Biochemist: What is the target, and where does the binder sit?

Structural biologist: It is a Rho-binding antiterminator from Chromatiaceae. The site combines strands with neighboring helices and loops, and mixes hydrophobic and charged side chains.

Biochemist: The target sequence is: MPDYIPINCNFHDQLEALATLRKQCHIFYQTMDGKIIETLDTITDIYTKNQEEFTVLGSGEIIRLDRLLEVDGQSYLEMKTSGDS

The starting design, a 64-residue minibinder, is: SEAERIVREAESEADMRRALMDLVRRVVRGGLSAENRLTIDLLFLKFPHASRRFRSIAAAIYAQ

Here is the predicted structure of the unmutated complex.
Amino acid sequence: MPDYIPINCNFHDQLEALATLRKQCHIFYQTMDGKIIETLDTITDIYTKNQEEFTVLGSGEIIRLDRLLEVDGQSYLEMKTSGDS
Amino acid sequence: SEAERIVREAESEADMRRALMDLVRRVVRGGLSAENRLTIDLLFLKFPHASRRFRSIAAAIYAQ
């Protein structure tokens, strides 16, 4: 499994808002074997384990947050990054 | 070429981000083309200090 890259704070806040609203989202994510998946689902939970953050989709799929490429038009990449590494 | 046009028109990191996310959508639907690979290569040539997150997106596209 690739090393975890924490996501942008703005993106994280957006994910938490979507989870609270139980909104159905258009999600692009990368699987463990590298395939990019497009799906329509809800975010039901966000949790931390071993210093990595994860989301649980309505389907039961568990995705590490750095594997979320785009959610509802919001990208894994946020423009408001200063000093980002 | 279209790759050269996209790169020429990308004037900021926001433009680069938009171009990469457009490529994600194209690749998931049609696979990685030589033109799309060239676009990514040229984008990183123009923005060599792009963040680790940009490189992570590019890695996902390349893996298709």

How are its variants compared?

Structural biologist: Each step alters the best design so far, the baseline, and is judged against it. All structures and outcomes here are computed predictions of the interface, not measurements. The binder faces the target with its second and fourth helices.

Biochemist: What does E13M do in the second helix?

Structural biologist: Glu13 has no stable target contact. Predicted binding is about the same, so the baseline stays. The methionine only grazes target Lys80, probably too lightly to matter.

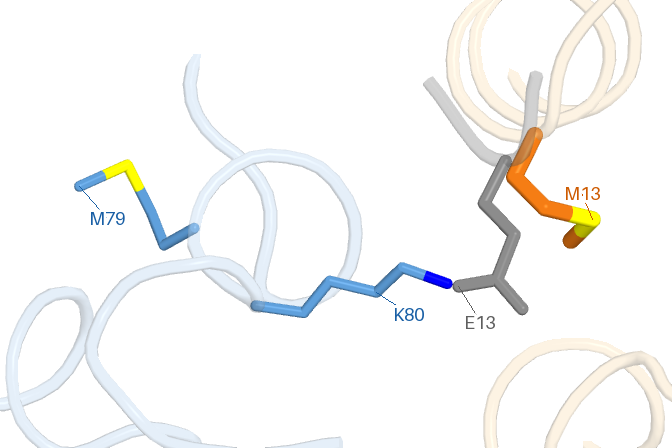
E13M near target Met79 and Lys80, with the old side chain gray, the new one orange and target residues blue. Here and below, any dashes link polar atoms that lie close in one sampled model; the description keeps to bonds found in a majority of the models.

Biochemist: And F54T, in the fourth helix?

Structural biologist: Phe54 rests against target Leu77. The substitution is computed to be favorable and is kept. Threonine hardly reaches Leu77, while binder Val28 gains contact with target Glu38. The large ring is apparently unnecessary, though the contacts do not clearly explain the gain.

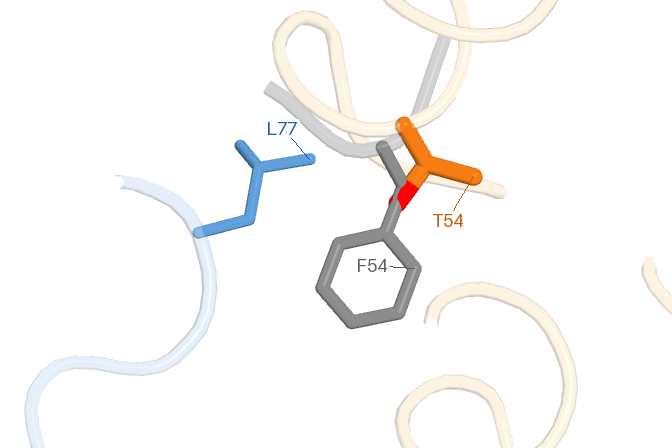
F54T beside target Leu77.

Biochemist: What about R17E+S56E+A60G?

Structural biologist: Arg17, in the second helix, lies against target Leu77. In the fourth, Ser56 brushes target Ile5 and Tyr76, and Ala60 meets target Gln30 and Ile36. Predicted binding is stronger, making this the baseline. Glu17 still meets Leu77, and Gly60 makes only light contact. Glu56 forms a salt bridge with target Arg67 and a backbone hydrogen bond to Gln30. Binder Arg53 now hydrogen-bonds to Gln30 and the target Asp66 backbone, though it approaches the like-charged Arg67. These polar links may outweigh packing lost by binder Val24 and Val28, but this step isolates no substitution.

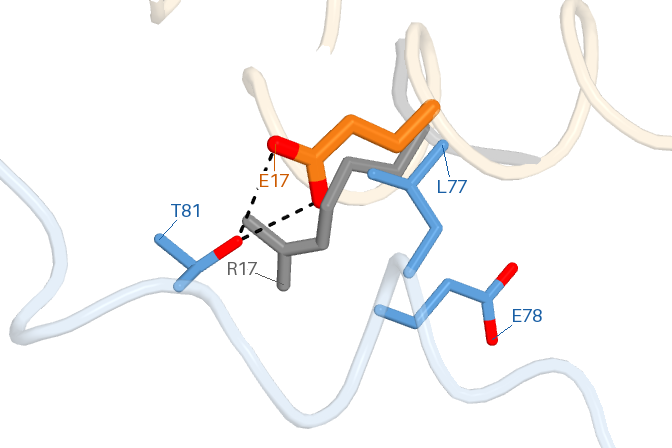
R17E with target Leu77, Glu78 and Thr81.

Biochemist: How does V24W+R53K+E56I fare?

Structural biologist: Val24, in the second helix, touches target Ile36, while Arg53 and Glu56 make those polar links. This is a far poorer predicted binder, with no reliable placement on the target, and it is dropped. Crowding by tryptophan or loss of the polar links could be responsible.

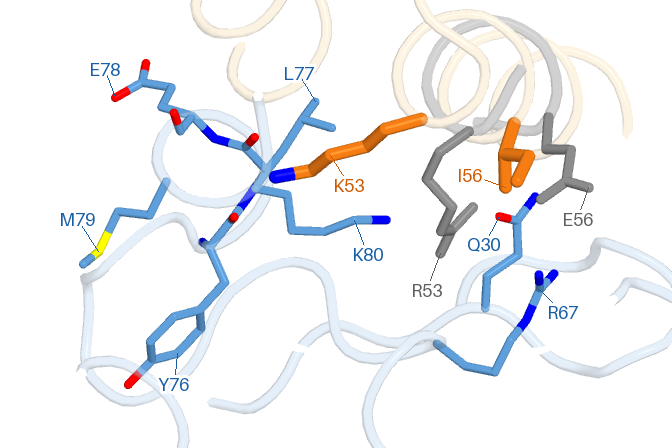
R53K+E56I overlaid on the baseline pose, near target Gln30, Arg67 and Tyr76.

Biochemist: What happens with E17L?

Structural biologist: Glu17 lies against target Leu77. Predicted binding is essentially unchanged, and glutamate stays. Leucine keeps that contact and binder Val24 picks up target Phe28, so leucine at 17 seems tolerated without being useful.

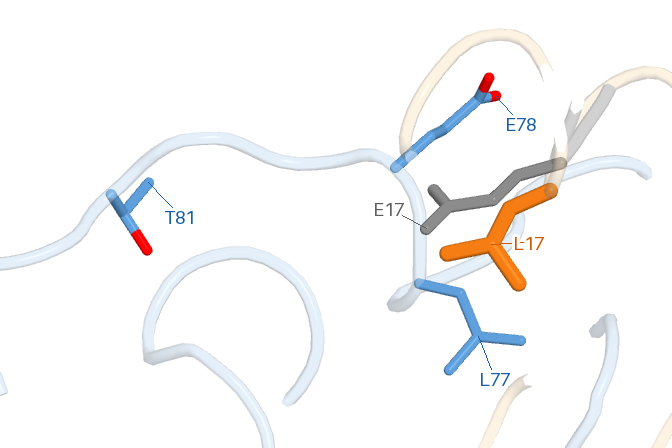
E17L with target Leu77, Glu78 and Thr81.

Biochemist: And R52H+I61L, both in the fourth helix?

Structural biologist: Arg52 skims target Asp3 and Ile5, and Ile61 just reaches target Ile36. The variant is expected to be a stronger binder and becomes the baseline. His52 has no lasting contact, while Leu61 settles against Ile36. Binder Met21 gains target Leu77, and binder Val24 leaves Ile36. Leucine's shape may fit better, though either substitution could contribute.

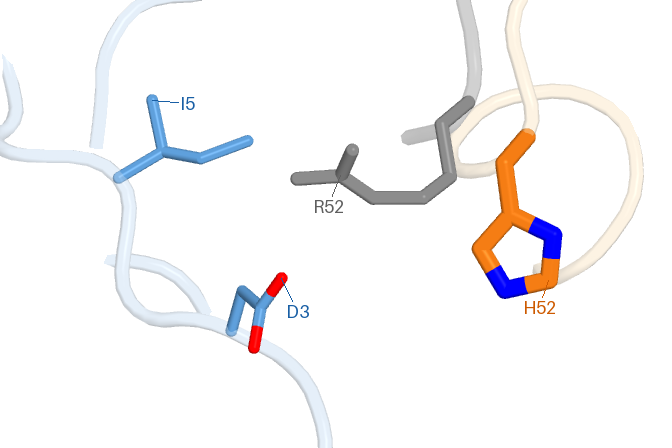
R52H near target Asp3 and Ile5.

Biochemist: What comes of R18E+V24S+E56K?

Structural biologist: Arg18, in the second helix, grazes target Glu78, Val24 sits against target Phe28, and Glu56 pairs with target Arg67. Predicted binding is far weaker, so the baseline holds. No dependable bound structure emerges. Lysine could repel Arg67 and serine could give up hydrophobic packing, but the effects cannot be separated.

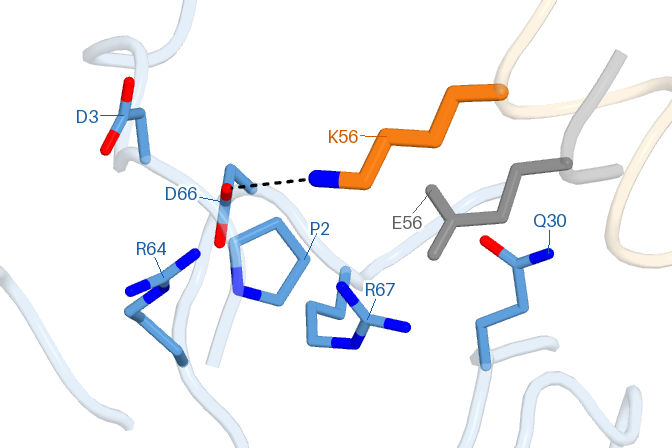
E56K near target Gln30, Asp66 and Arg67.

Biochemist: What about I57E, in the fourth helix?

Structural biologist: Ile57 nestles against target Leu69 and Leu77. The substitution is computed to be highly unfavorable and is discarded. The binder's position becomes uncertain, plausibly because burying a charge between leucines is costly.

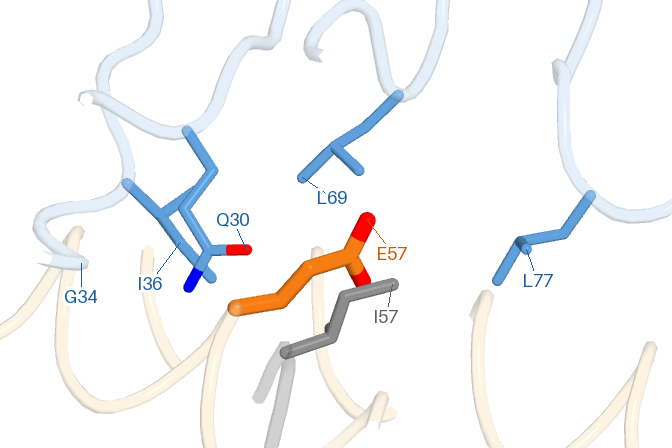
I57E overlaid on the baseline pose, with target Ile36, Leu69 and Leu77.

Biochemist: And E56S, which restores the starting serine?

Structural biologist: Glu56 has its salt bridge to target Arg67 and backbone hydrogen bond to target Gln30. Predicted binding is weaker, so glutamate remains. Serine keeps the backbone bond and adds a hydrogen bond to Gln30, but the salt bridge disappears and binder Ile57 loses target Leu77. This suggests the charge pair matters.

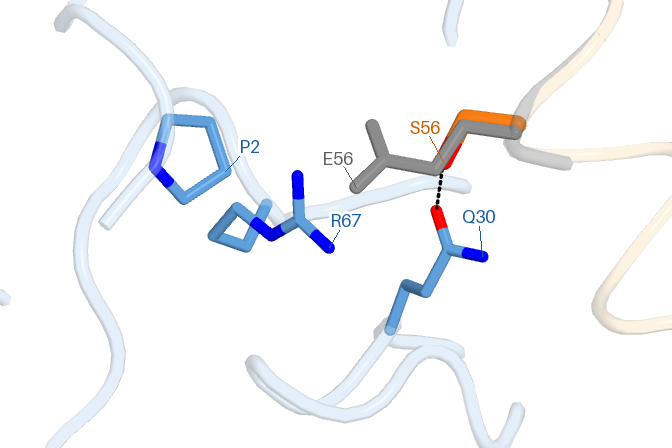
E56S with target Pro2, Gln30 and Arg67.

Biochemist: How does E17V+Q64I compare?

Structural biologist: In this baseline Glu17 lightly touches target Leu77, and Gln64, at the binder's end, hydrogen-bonds to the target Ile36 backbone. The variant is a poorer predicted binder and is set aside. Val17 rests on Leu77, but Ile64 has no stable partner. Binder Met21 loses Leu77, and Ile36 trades binder Val28 for Val24. Since leucine is tolerated at 17, the lost hydrogen bond is the likelier cause, though it is not isolated.

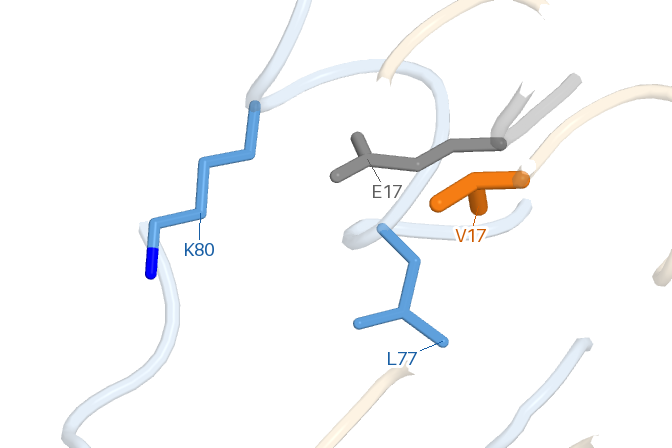
E17V near target Leu77 and Lys80.

Biochemist: What is the effect of V28N+R53F?

Structural biologist: Val28, in the second helix, sits against target Phe28 and Ile36. Arg53 hydrogen-bonds to target Gln30 and lies close to target Arg67. The variant is expected to be a much weaker binder and is not kept. Its placement is too uncertain to assign contacts. Asparagine would put a polar amide on a hydrophobic patch, and a phenyl ring cannot replace arginine's hydrogen bond, so either or both may be at fault.

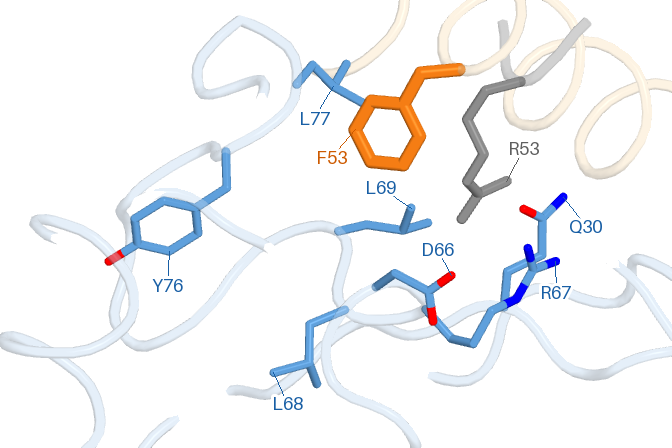
R53F near target Gln30, Asp66, Arg67 and Tyr76.

Biochemist: What does R18N do?

Structural biologist: Arg18 only brushes target Glu78. Predicted binding is much the same, and the baseline stands. Asn18 makes no persistent contact, and binder Arg25 loses its packing against target Glu70 at no evident cost. Position 18 seems to contribute little.

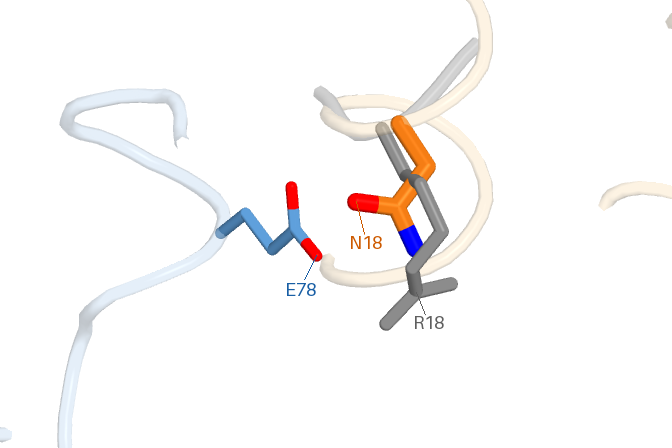
R18N near target Glu78.

Biochemist: How about R53Y+L61R?

Structural biologist: Arg53 has its hydrogen bond to target Gln30, and Leu61 leans on target Ile36. Predicted binding is far weaker, and the baseline is retained. There is no trustworthy pose to inspect. A rigid tyrosine may not reach arginine's partner, and Arg61 would bring a charge to a hydrophobic contact, but neither is tested alone.

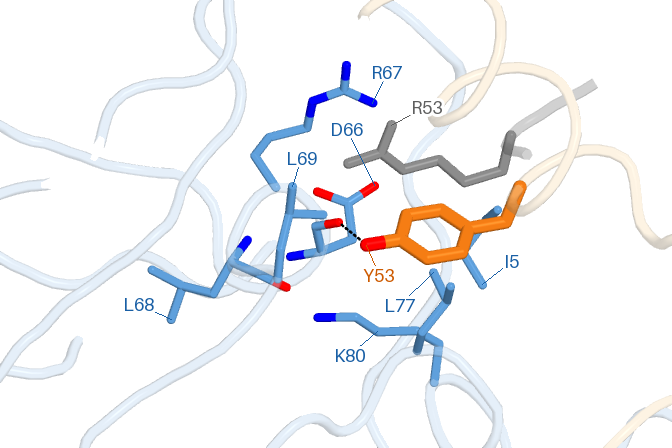
R53Y near target Asp66, Arg67, Leu69 and Leu77.

Biochemist: And T54D?

Structural biologist: Thr54 has no lasting target contact in this baseline. The variant is a better predicted binder and becomes the new baseline. Asp54 hydrogen-bonds to target Tyr76, and binder Glu17 also comes to rest against that tyrosine. Binder Met21 gains target Phe28 and Glu70, while it and binder Ile57 both leave target Leu77. A carboxylate is a good hydrogen-bond acceptor, so the new bond probably helps, perhaps along with the repacking.

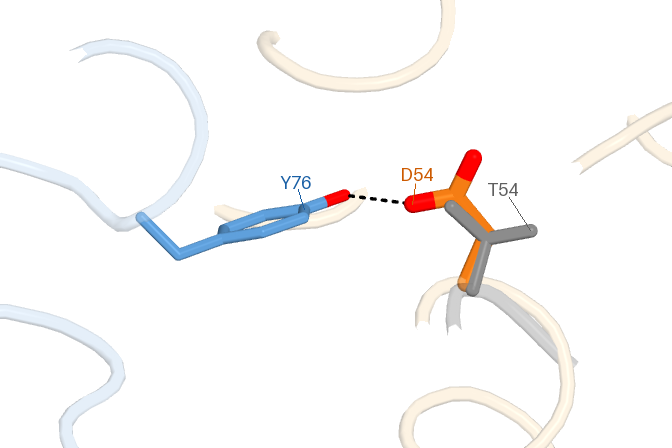
T54D beside target Tyr76.

Biochemist: What happens with R53E?

Structural biologist: Arg53 hydrogen-bonds to target Gln30 and the target Asp66 backbone, next to the positive charge of target Arg67. Reversing the charge is computed to be unfavorable, so arginine stays. Glu53 lies against target Tyr76 and forms a salt bridge with target Lys80 rather than Arg67. These contacts apparently do not make up for the lost hydrogen bonds.

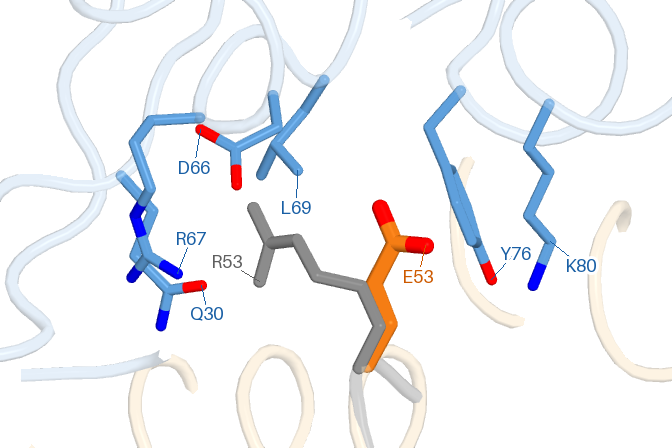
R53E with target Gln30, Asp66, Arg67, Tyr76 and Lys80.

Biochemist: And R53L?

Structural biologist: This replaces the same arginine, with its bonds to target Gln30 and Asp66. Predicted binding is weaker, and the substitution is dropped. Leu53 only skims target Ile5, Asp66, Arg67, Tyr76 and Lys80, while binder Glu56 picks up target Pro2. Leucine's side chain cannot hydrogen-bond, and it seems to find no snug hydrophobic fit in exchange.

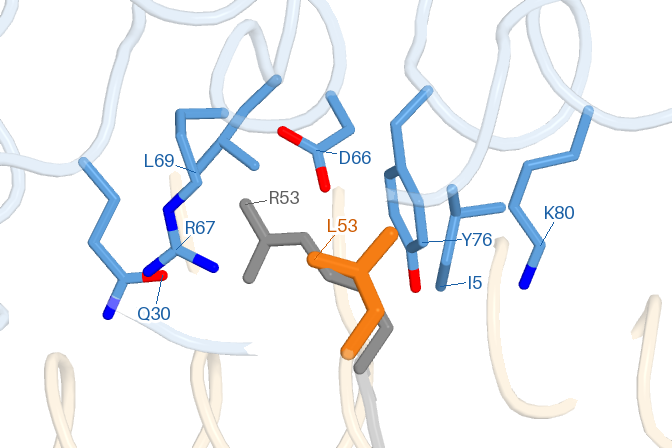
R53L with target Gln30, Asp66, Arg67 and Tyr76.

Biochemist: How does R29I+R53Q fare?

Structural biologist: Arg29, in the second helix, lies along target Glu38 and forms a salt bridge with it, and Arg53 has the bonds just described. The variant is expected to be a weaker binder, so both arginines remain. Ile29 has no stable partner. Gln53 keeps the bond to the target Asp66 backbone and touches target Tyr76, but loses target Gln30. The missing salt bridge and the missing hydrogen bond could each contribute.

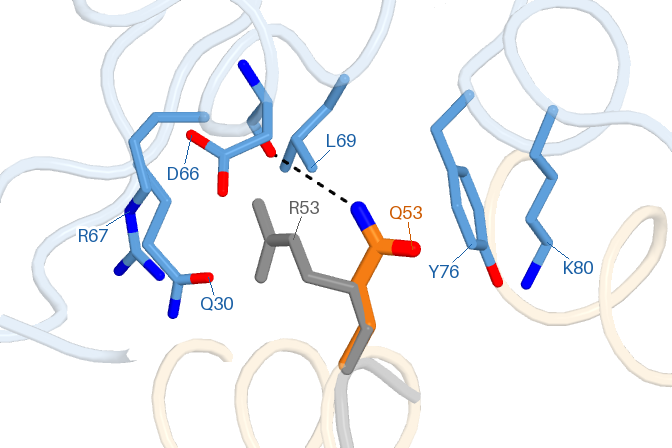
R53Q with target Gln30, Asp66 and Tyr76.

Biochemist: What about I57Q?

Structural biologist: Ile57 now sits against target Leu69 and Tyr76. This is a far poorer predicted binder, and isoleucine stays. Gln57 keeps only Leu69. Binder Glu17 and Met21 also lose Tyr76, and binder Val24 loses target Phe28. Taken with I57E, this suggests that even an uncharged polar group is costly here, and that isoleucine supports the packing around it.

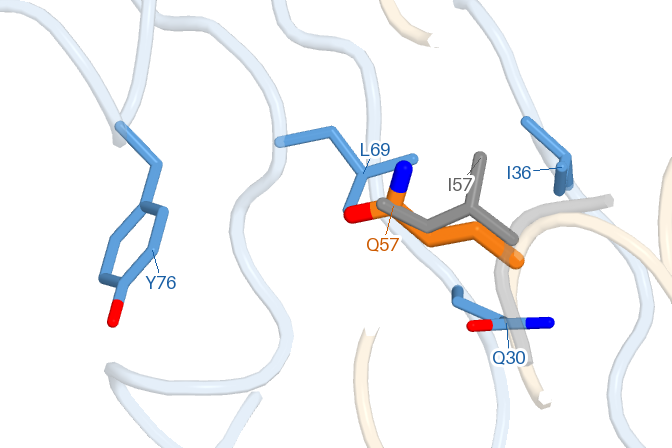
I57Q with target Ile36, Leu69 and Tyr76.

Biochemist: And V24I?

Structural biologist: Val24 touches target Phe28 and Ile36. The substitution is computed to be roughly neutral, so valine is kept. Ile24 retains Phe28 but not Ile36, and binder Met21 loses target Leu69 and Tyr76. The extra carbon seems to be accommodated without improving the fit.

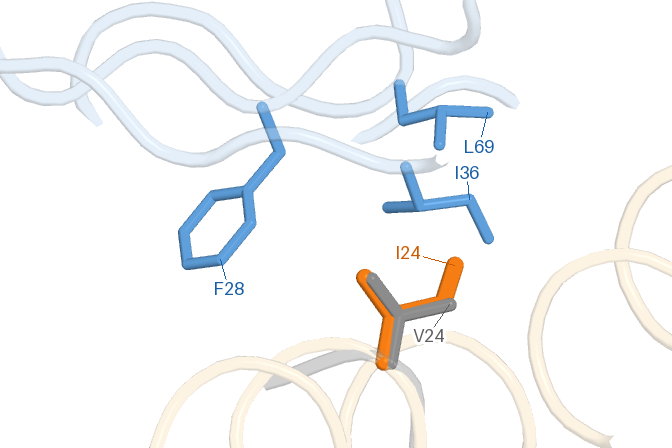
V24I with target Phe28, Ile36 and Leu69.

Biochemist: Which design ranks highest overall?

Structural biologist: The baseline reached with T54D, which differs from the start by R17E+R52H+F54D+S56E+A60G+I61L. Its predicted binding is far stronger than the starting design's, and its interface is modelled with confidence.

Its sequence is: SEAERIVREAESEADMERALMDLVRRVVRGGLSAENRLTIDLLFLKFPHASHRDREIAAGLYAQ

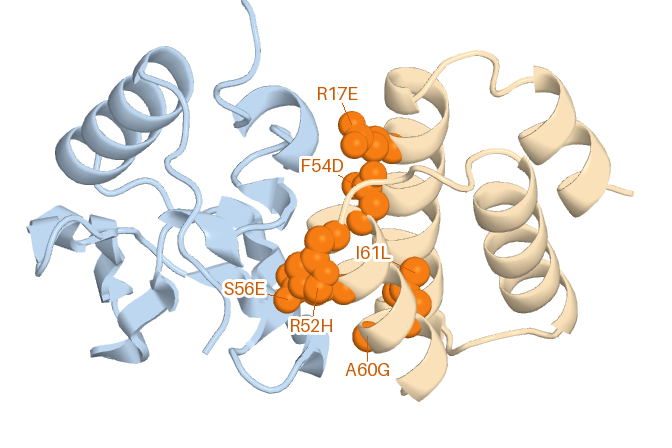
The whole final complex, with the target pale blue, the binder pale orange and side chains that differ from the start as orange spheres.

Biochemist: So what does this target want from a binder?

Structural biologist: The predictions favor a hydrophobic center with specific polar links around it. Binder Met21, Val24, Val28, Ile57 and Leu61 cover the patch formed by target Phe28, Ile36, Leu69 and Tyr76. The case for a hydrophobic side chain is clearest at 57, while 24 accepts valine or isoleucine.

Among the polar links, they favor glutamate at 56 to pair with target Arg67, aspartate at 54 to bond with target Tyr76, and arginine at 53 to reach target Gln30 and the Asp66 backbone, despite the like charge nearby. Binder Glu17, Arg25 and Arg29 form salt bridges with target Lys80, Glu70 and Glu38, respectively, and binder Gln64 bonds to the target Ile36 backbone, though the individual value of these links is less certain. Positions 13, 17 and 18 tolerate the single substitutions tried.

The predictions argue against polar or charged side chains at 57, replacing Arg53, and giving up the negative charge at 56. Tryptophan or serine at 24, asparagine at 28 and arginine at 61 also warrant caution, although each appears only alongside other substitutions.